# Shaping a minibinder against a flavodoxin-like protein

The starting design is a 93-residue minibinder that lays its strands and first helix against the helices and loops of a flavodoxin-like domain-containing protein from Selenomonadaceae.

Target sequence: MRKWAVIYSSASGNTKTIAEEIADTAGADLFPIQNAPMDLSAYEVVALGYWIRRGAPDDRMKAYLPQVADARIVFFQTHGTDVGSEHAVTSFARAAYLLGEGCEILGTFSAQGKLAPALIERRKKSDPDDTHNSPEAQKRWVRAAEHPNEEDRAAAREFVHKMEHKMDLLEKFLKAQEAKKHAHG

Starting binder: MSEVLAEVIVQKKGGKKYRVASELLENESEALEMAARDLARYMVVGGVEPKKAIVATVDENGEVKAKEYDLSDPEDREKFKKEVGLKELEELE

A model of the two together, with the target as the first chain:
Amino acid sequence: MRKWAVIYSSASGNTKTIAEEIADTAGADLFPIQNAPMDLSAYEVVALGYWIRRGAPDDRMKAYLPQVADARIVFFQTHGTDVGSEHAVTSFARAAYLLGEGCEILGTFSAQGKLAPALIERRKKSDPDDTHNSPEAQKRWVRAAEHPNEEDRAAAREFVHKMEHKMDLLEKFLKAQEAKKHAHG
Amino acid sequence: MSEVLAEVIVQKKGGKKYRVASELLENESEALEMAARDLARYMVVGGVEPKKAIVATVDENGEVKAKEYDLSDPEDREKFKKEVGLKELEELE
Repeated sequence: MRKWAVIYSSASGNTKTIAEEIADTAGADLFPIQNAPMDLSAYEVVALGYWIRRGAPDDRMKAYLPQVADARIVFFQTHGTDVGSEHAVTSFARAAYLLGEGCEILGTFSAQGKLAPALIERRKKSDPDDTHNSPEAQKRWVRAAEHPNEEDRAAAREFVHKMEHKMDLLEKFLKAQEAKKHAHG
Repeated sequence: MSEVLAEVIVQKKGGKKYRVASELLENESEALEMAARDLARYMVVGGVEPKKAIVATVDENGEVKAKEYDLSDPEDREKFKKEVGLKELEELE
């Protein structure tokens, strides 16, 4: 295991649950966003976790991201509804764009979390013909209340091991490129 | 058993280059497809430029074979697009 920091921004606990699982698996230092360190140079991997707000990271993580520089990053994010893969992808790209200079994105992880009660109430009051208040949407609200669950936590543990394996592959690749330069050069 | 690592490097407007990586265990075509999806993800935001794609196969002995594509060169970009079937790189949100 490389040295990891896990820094998370959480409102209803969804992102915190995932952050704790990642940190436990990686043996990481765990920081809620209000305690986020300014100096990340001691860490080989910085895991940045947020909840999705309007297709982007939440405001607290959004404010922190520009200060993250010269770091190897993984992102993890939580969403309250089944937002489709394209919205999850767009949110990661928006997070990556906000990063300071010199960062490397190693990987990304999405998990479903509980839908905010206020949002459910607003959608219940909308027109029944609205896709956000359809019978299909209401079934998704019920399923969302079951998250994050043990499957989500297991997927988070697997994500850490996958990132460690990917870093091992990257080291083999870079070592082989160095050997080629000396042989040809 | 060999493993395939695909990487894409982009440049933030007014900034430095940064790497997007994807992982695929046995199949170069799938590694290229995942790398293309990662690239399209970052291009959706705007303000980034594709710079390089690297597809490396690492065999069980640690031997590496790599293909590199200069995505800032129109000919290499077309070659990369052709090999991956890159609708995702040509379509806008």

The binder's helix 1 meets target V89, A93, R94, A96 and Y97. Strands 1, 3 and 4 cover the target helix around L169 and F173, while strand 2 forms a backbone hydrogen bond with target I105.

Every structure and every change in binding here is computed, not measured. Each variant is compared with the baseline, the best design so far, and all replacements are in the binder.

## 1. Y42L

Does Y42L weaken or strengthen binding to the target?

Prediction: Weakens.

In helix 1, binder Y42 rests against target A93 and A96. With leucine, no reliable bound arrangement emerges. The small alanines probably leave a shallow surface that a broad ring covers better than a branched chain. Tyrosine stays.

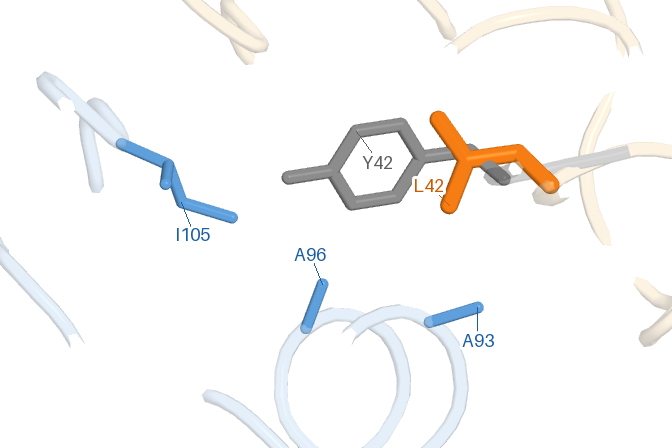
Y42L is shown with the old side chain in gray, the new one in orange, and target A93, A96 and I105 in blue. The close-ups each come from a single predicted structure, whose polar contacts are dashed; some don't hold up in repeat predictions, and the text doesn't count them.

## 2. K12L, K17F, A21T

What verdict describes the effect of K12L, K17F and A21T on binding?

Prediction: Decline.

Binder K12, in strand 1, hydrogen-bonds to the target backbone at Y97 and L99; binder K17 (loop) and A21 (strand 2) have no lasting contacts. The variant cannot be placed with confidence. Losing lysine's amino group at position 12 may matter, but no replacement is tested alone. None is kept.

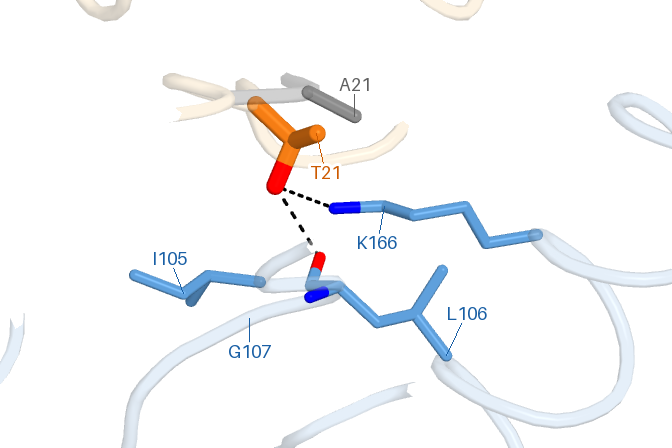
A21T appears with target I105, L106 and K166.

## 3. Y18F, R41E

How is binding affected by Y18F and R41E?

Prediction: Negatively.

Binder Y18, in strand 2, grazes target A96, C103 and I105, while R41 in helix 1 leans on target V89. Removing the hydroxyl and reversing the charge leaves the binder's placement uncertain. Glutamate might be repelled by target E86, though either replacement could be responsible. The baseline stands.

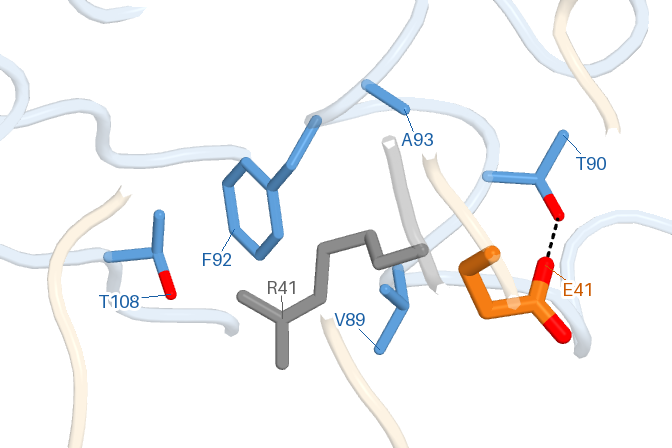
R41E is drawn with target V89, T90, F92 and A93.

## 4. V48F

Does V48F loosen or tighten binding?

Prediction: Tightens.

In strand 3, valine scarcely reaches target Y97, whereas phenylalanine lies against both A96 and Y97. The larger ring plausibly fills a gap and buries more nonpolar surface. Elsewhere, binder Y18 gains contact with target C103, and binder E68 loses its hydrogen bond to target Q177. V48F enters the baseline.

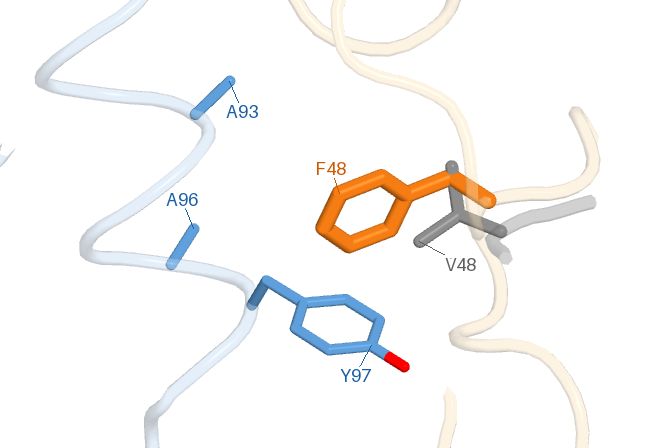
V48F is shown with target A93, A96 and Y97.

## 5. S22Y, E23R, A66I

What do S22Y, E23R and A66I mean for binding?

Prediction: Decline.

All three original residues only brush the target. In strand 2, Y22 now hydrogen-bonds to target E104 and K166 and presses against L106, K166 and L170, while binder R23 remains peripheral. In strand 4, I66 meets target F173 and Q177. These added contacts do not explain the result, and the variant is set aside.

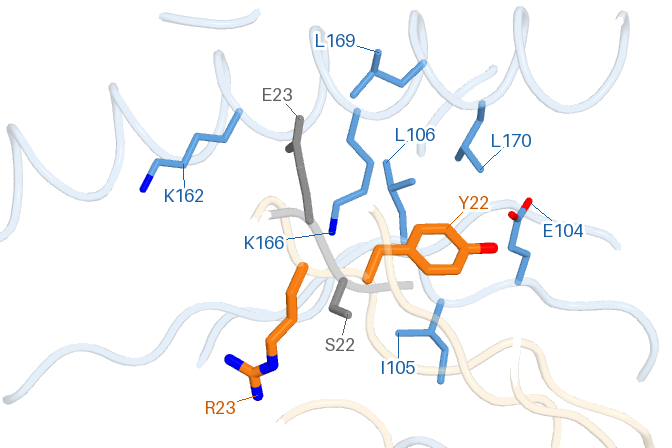
S22Y and E23R appear with target E104, L106, K166 and L170.

## 6. K16Y, R19L, V44R

How does binding respond to K16Y, R19L and V44R?

Prediction: Positively.

Loop position 16 loses contact with target E101. In strand 2, position 19 gives up contact with target E104 and a backbone hydrogen bond to I105, which leucine only skims. R44, in helix 1, just reaches target E86, where valine had no partner. Charge attraction there might help, but the contacts offer no clear explanation. All three replacements carry forward.

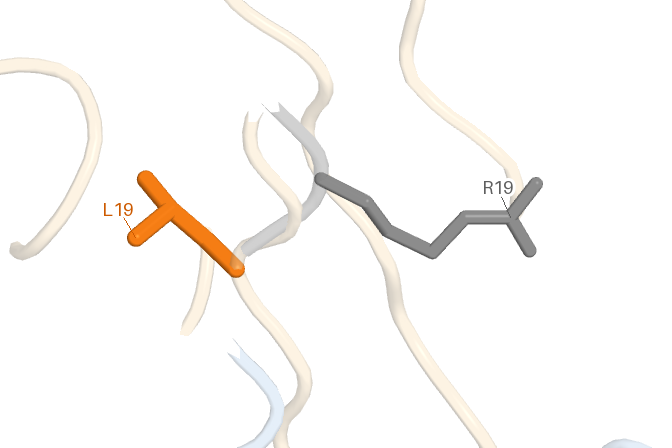
R19L is shown with the old binder laid onto the new pose and no target residue close enough to draw.

## 7. Y42W

Does Y42W weaken or strengthen binding?

Prediction: Weakens.

Tryptophan keeps the helix 1 contacts with target A93 and A96 and adds I105. Binder Y18 gains a hydrogen bond to the backbone of target A96, but binder F48 loses its contact with that alanine. Since leucine also fares worse, tyrosine's size or hydroxyl seems to suit this site. It remains in the baseline.

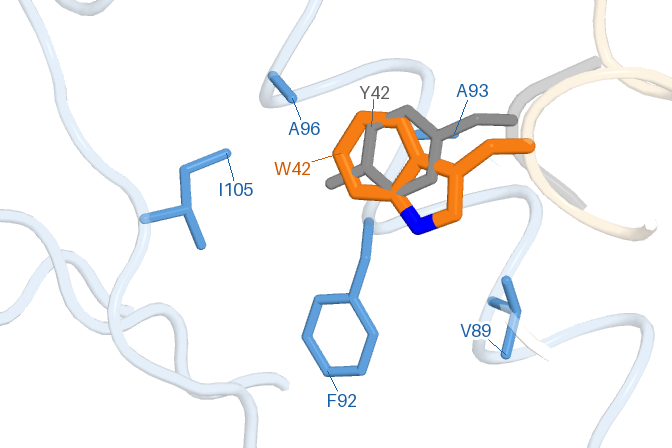
Y42W is drawn with target A93, A96 and I105.

## 8. L19Y, V20F, S22G

Which word sums up binding after L19Y, V20F and S22G?

Prediction: Decline.

These strand 2 positions have little or no contact beforehand. Now Y19 hydrogen-bonds to the backbone of target A96 and meets L99 and I105, F20 lies against target E104, and the G22 backbone bonds to target K166. The gains leave the outcome unexplained, although glycine's flexibility could unsettle a strand. The baseline is unchanged.

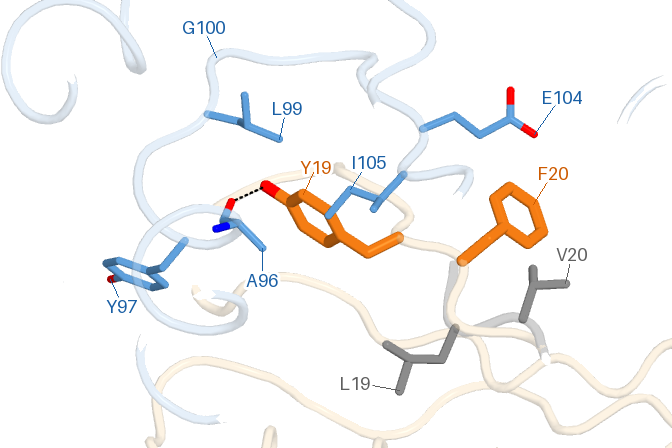
L19Y and V20F appear with target A96, L99, E104 and I105, the old binder laid onto the new pose.

## 9. K17Y, Y42L, E83V

How is binding affected by K17Y, Y42L and E83V?

Prediction: Negatively, by a wide margin.

Loop residue K17 only grazes target C103; tyrosine settles against A96 and C103 and hydrogen-bonds to the target backbone. Position 83, in helix 2, has no steady contact either way. L42 keeps target A93 but loses A96. Given variant 1, Y42L probably contributes, though it may not account for the whole drop. Nothing carries forward.

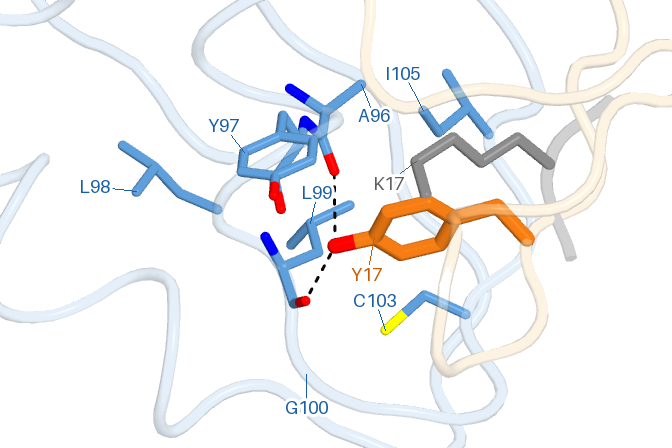
K17Y is shown with target A96, Y97 and C103.

## 10. E3L, K12Y, G14H

Do E3L, K12Y and G14H weaken or strengthen binding?

Prediction: They weaken it greatly.

In strand 1, L3 keeps target L169 but loses glutamate's hydrogen bond and packing with H165. Y12 trades lysine's bonds to the target backbone at Y97 and L99 for one at A96. Loop position 14 stays unengaged. The lost polar contacts are plausible causes, but their effects cannot be separated. The baseline holds.

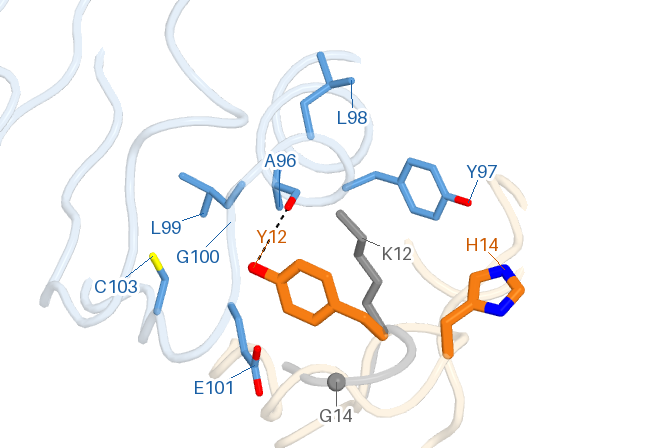
K12Y and G14H are drawn with target A96, Y97, L99 and E101.

## 11. Y18P

What verdict captures the effect of Y18P on binding?

Prediction: Improvement.

In this baseline, Y18 in strand 2 has no lasting contact, and proline only brushes target G102 and C103. Next door, however, binder Y16 and K17 gain backbone hydrogen bonds to target E101, and K17 forms a salt bridge with target D70. Proline restricts the backbone and may hold this loop in place. Binder V45 and F48 lose some packing, but Y18P joins the baseline.

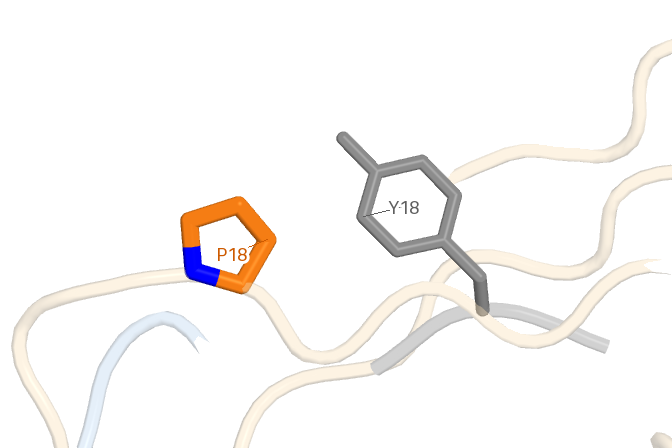
Y18P is shown with the old binder overlaid on the new pose and no target residue near enough to draw.

## 12. F48W

How is binding affected by F48W?

Prediction: It isn't, really.

In strand 3, phenylalanine now rests on target Y97, and tryptophan adds A96. Binder A21 gains contact with target I105, while binder V58 loses target K172. Either ring apparently supplies the reach that valine lacks. F48 stays.

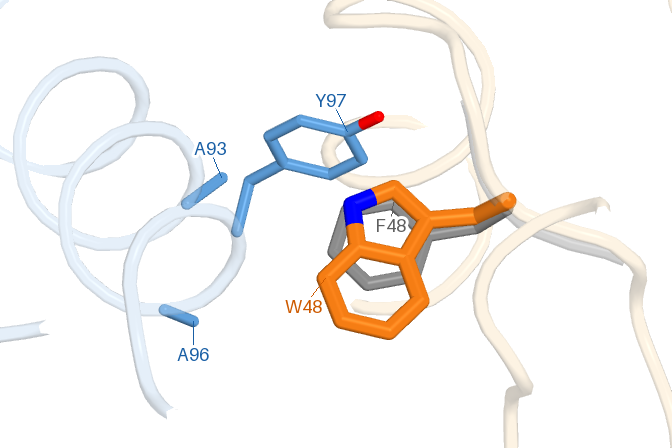
F48W appears with target A93, A96 and Y97.

## 13. E7I, Y16K

Do E7I and Y16K weaken or strengthen binding?

Prediction: They strengthen it.

In strand 1, E7 sits near the like charge of target E104; isoleucine removes that charge and nestles against target F173. Loop position 16 returns to lysine and keeps its backbone bond to target E101. Binder L5, I54 and E68 gain contacts with target L169, F173 and Q177, respectively. Exchanging repulsion for hydrophobic contact is a likely explanation, though E7I is not tested alone. Both replacements are kept.

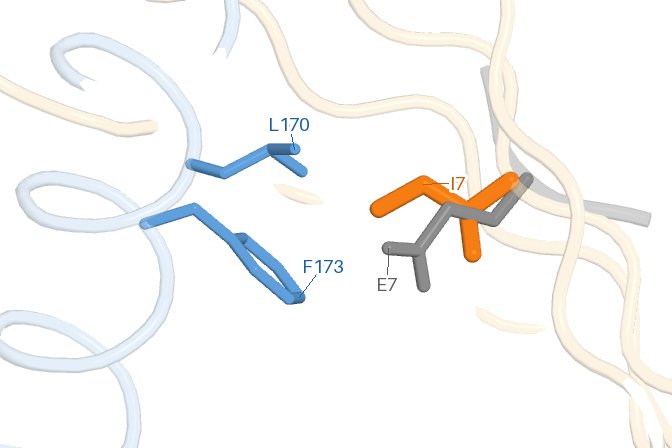
E7I is drawn with target L170 and F173.

## 14. I54V

What effect does I54V have on binding?

Prediction: None.

Both side chains reach target F173 from strand 3, so isoleucine's extra carbon seems dispensable. The baseline retains I54.

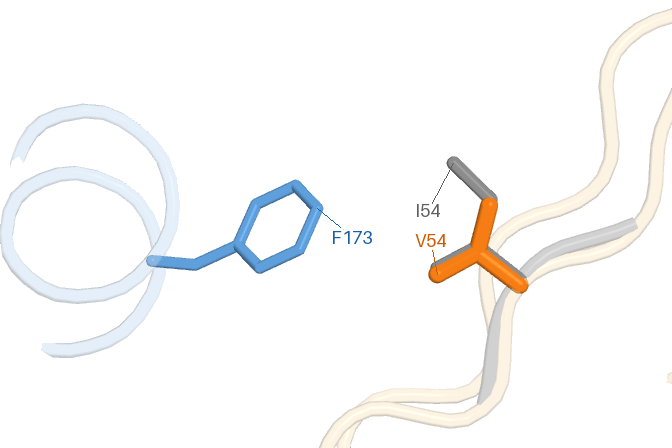
I54V is shown with target F173.

## 15. R41N, E68D

How is binding affected by R41N and E68D?

Prediction: Hardly at all.

In helix 1, N41 keeps contact with target V89 but loses arginine's salt bridge to E86. In strand 4, the shorter D68 loses the hydrogen bond to target Q177. These polar links may add little, perhaps because water competes for them. Neither replacement is adopted.

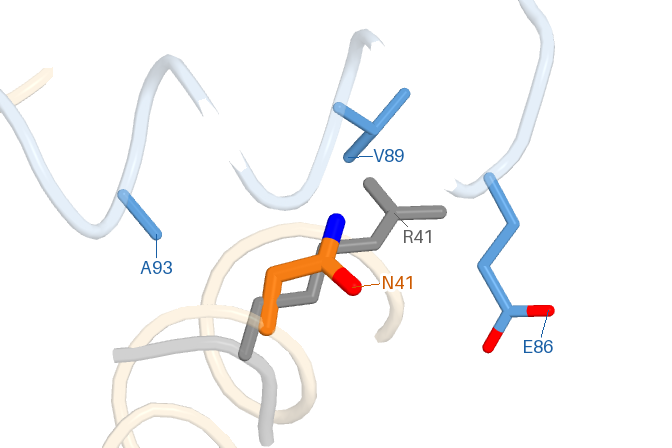
R41N appears with target E86, V89 and A93.

## What this target wants from a binder

The best design overall is variant 13, predicted to bind far better than the start. It differs by E7I, Y18P, R19L, V44R and V48F.

Final binder: MSEVLAIVIVQKKGGKKPLVASELLENESEALEMAARDLARYMRVGGFEPKKAIVATVDENGEVKAKEYDLSDPEDREKFKKEVGLKELEELE

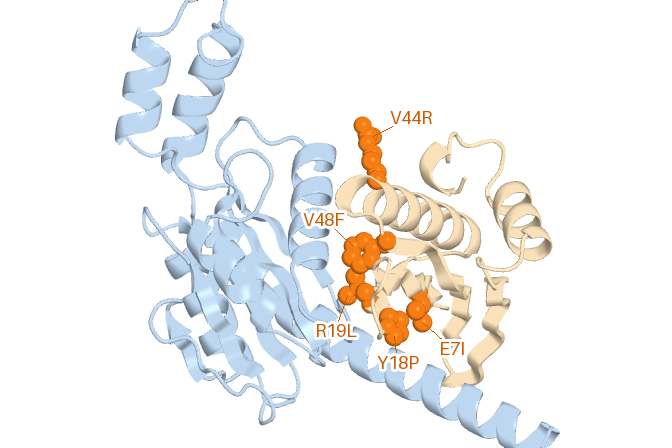
The whole final complex shows the target in pale blue and the binder in pale orange, with side chains that differ from the start as orange spheres.

Over target A93, A96 and Y97, the predictions favor aromatic cover: tyrosine at binder position 42 and phenylalanine or tryptophan at 48. Around target L169, L170 and F173, they favor a nonpolar surface, supplied by binder L5, I7, A56, V58, V64 and either isoleucine or valine at 54.

Along the target's loop, they favor proline at binder position 18. In the final model, binder K16 and K17 bond to target E101, and the backbone of binder V20 and S22 pairs with the target's at C103 and I105. Keeping the hydrogen-bonding binder residues E3 and K12 also looks prudent, though that evidence comes from combined replacements. Binder positions 41 and 68 tolerate shorter polar side chains.

The predictions argue against leucine or tryptophan at binder position 42 and, less certainly, against acidic residues at 7 and 41. They also caution against adding bulk along strand 2 simply to gain contacts, since a design can touch more of this target and still be predicted to bind less well.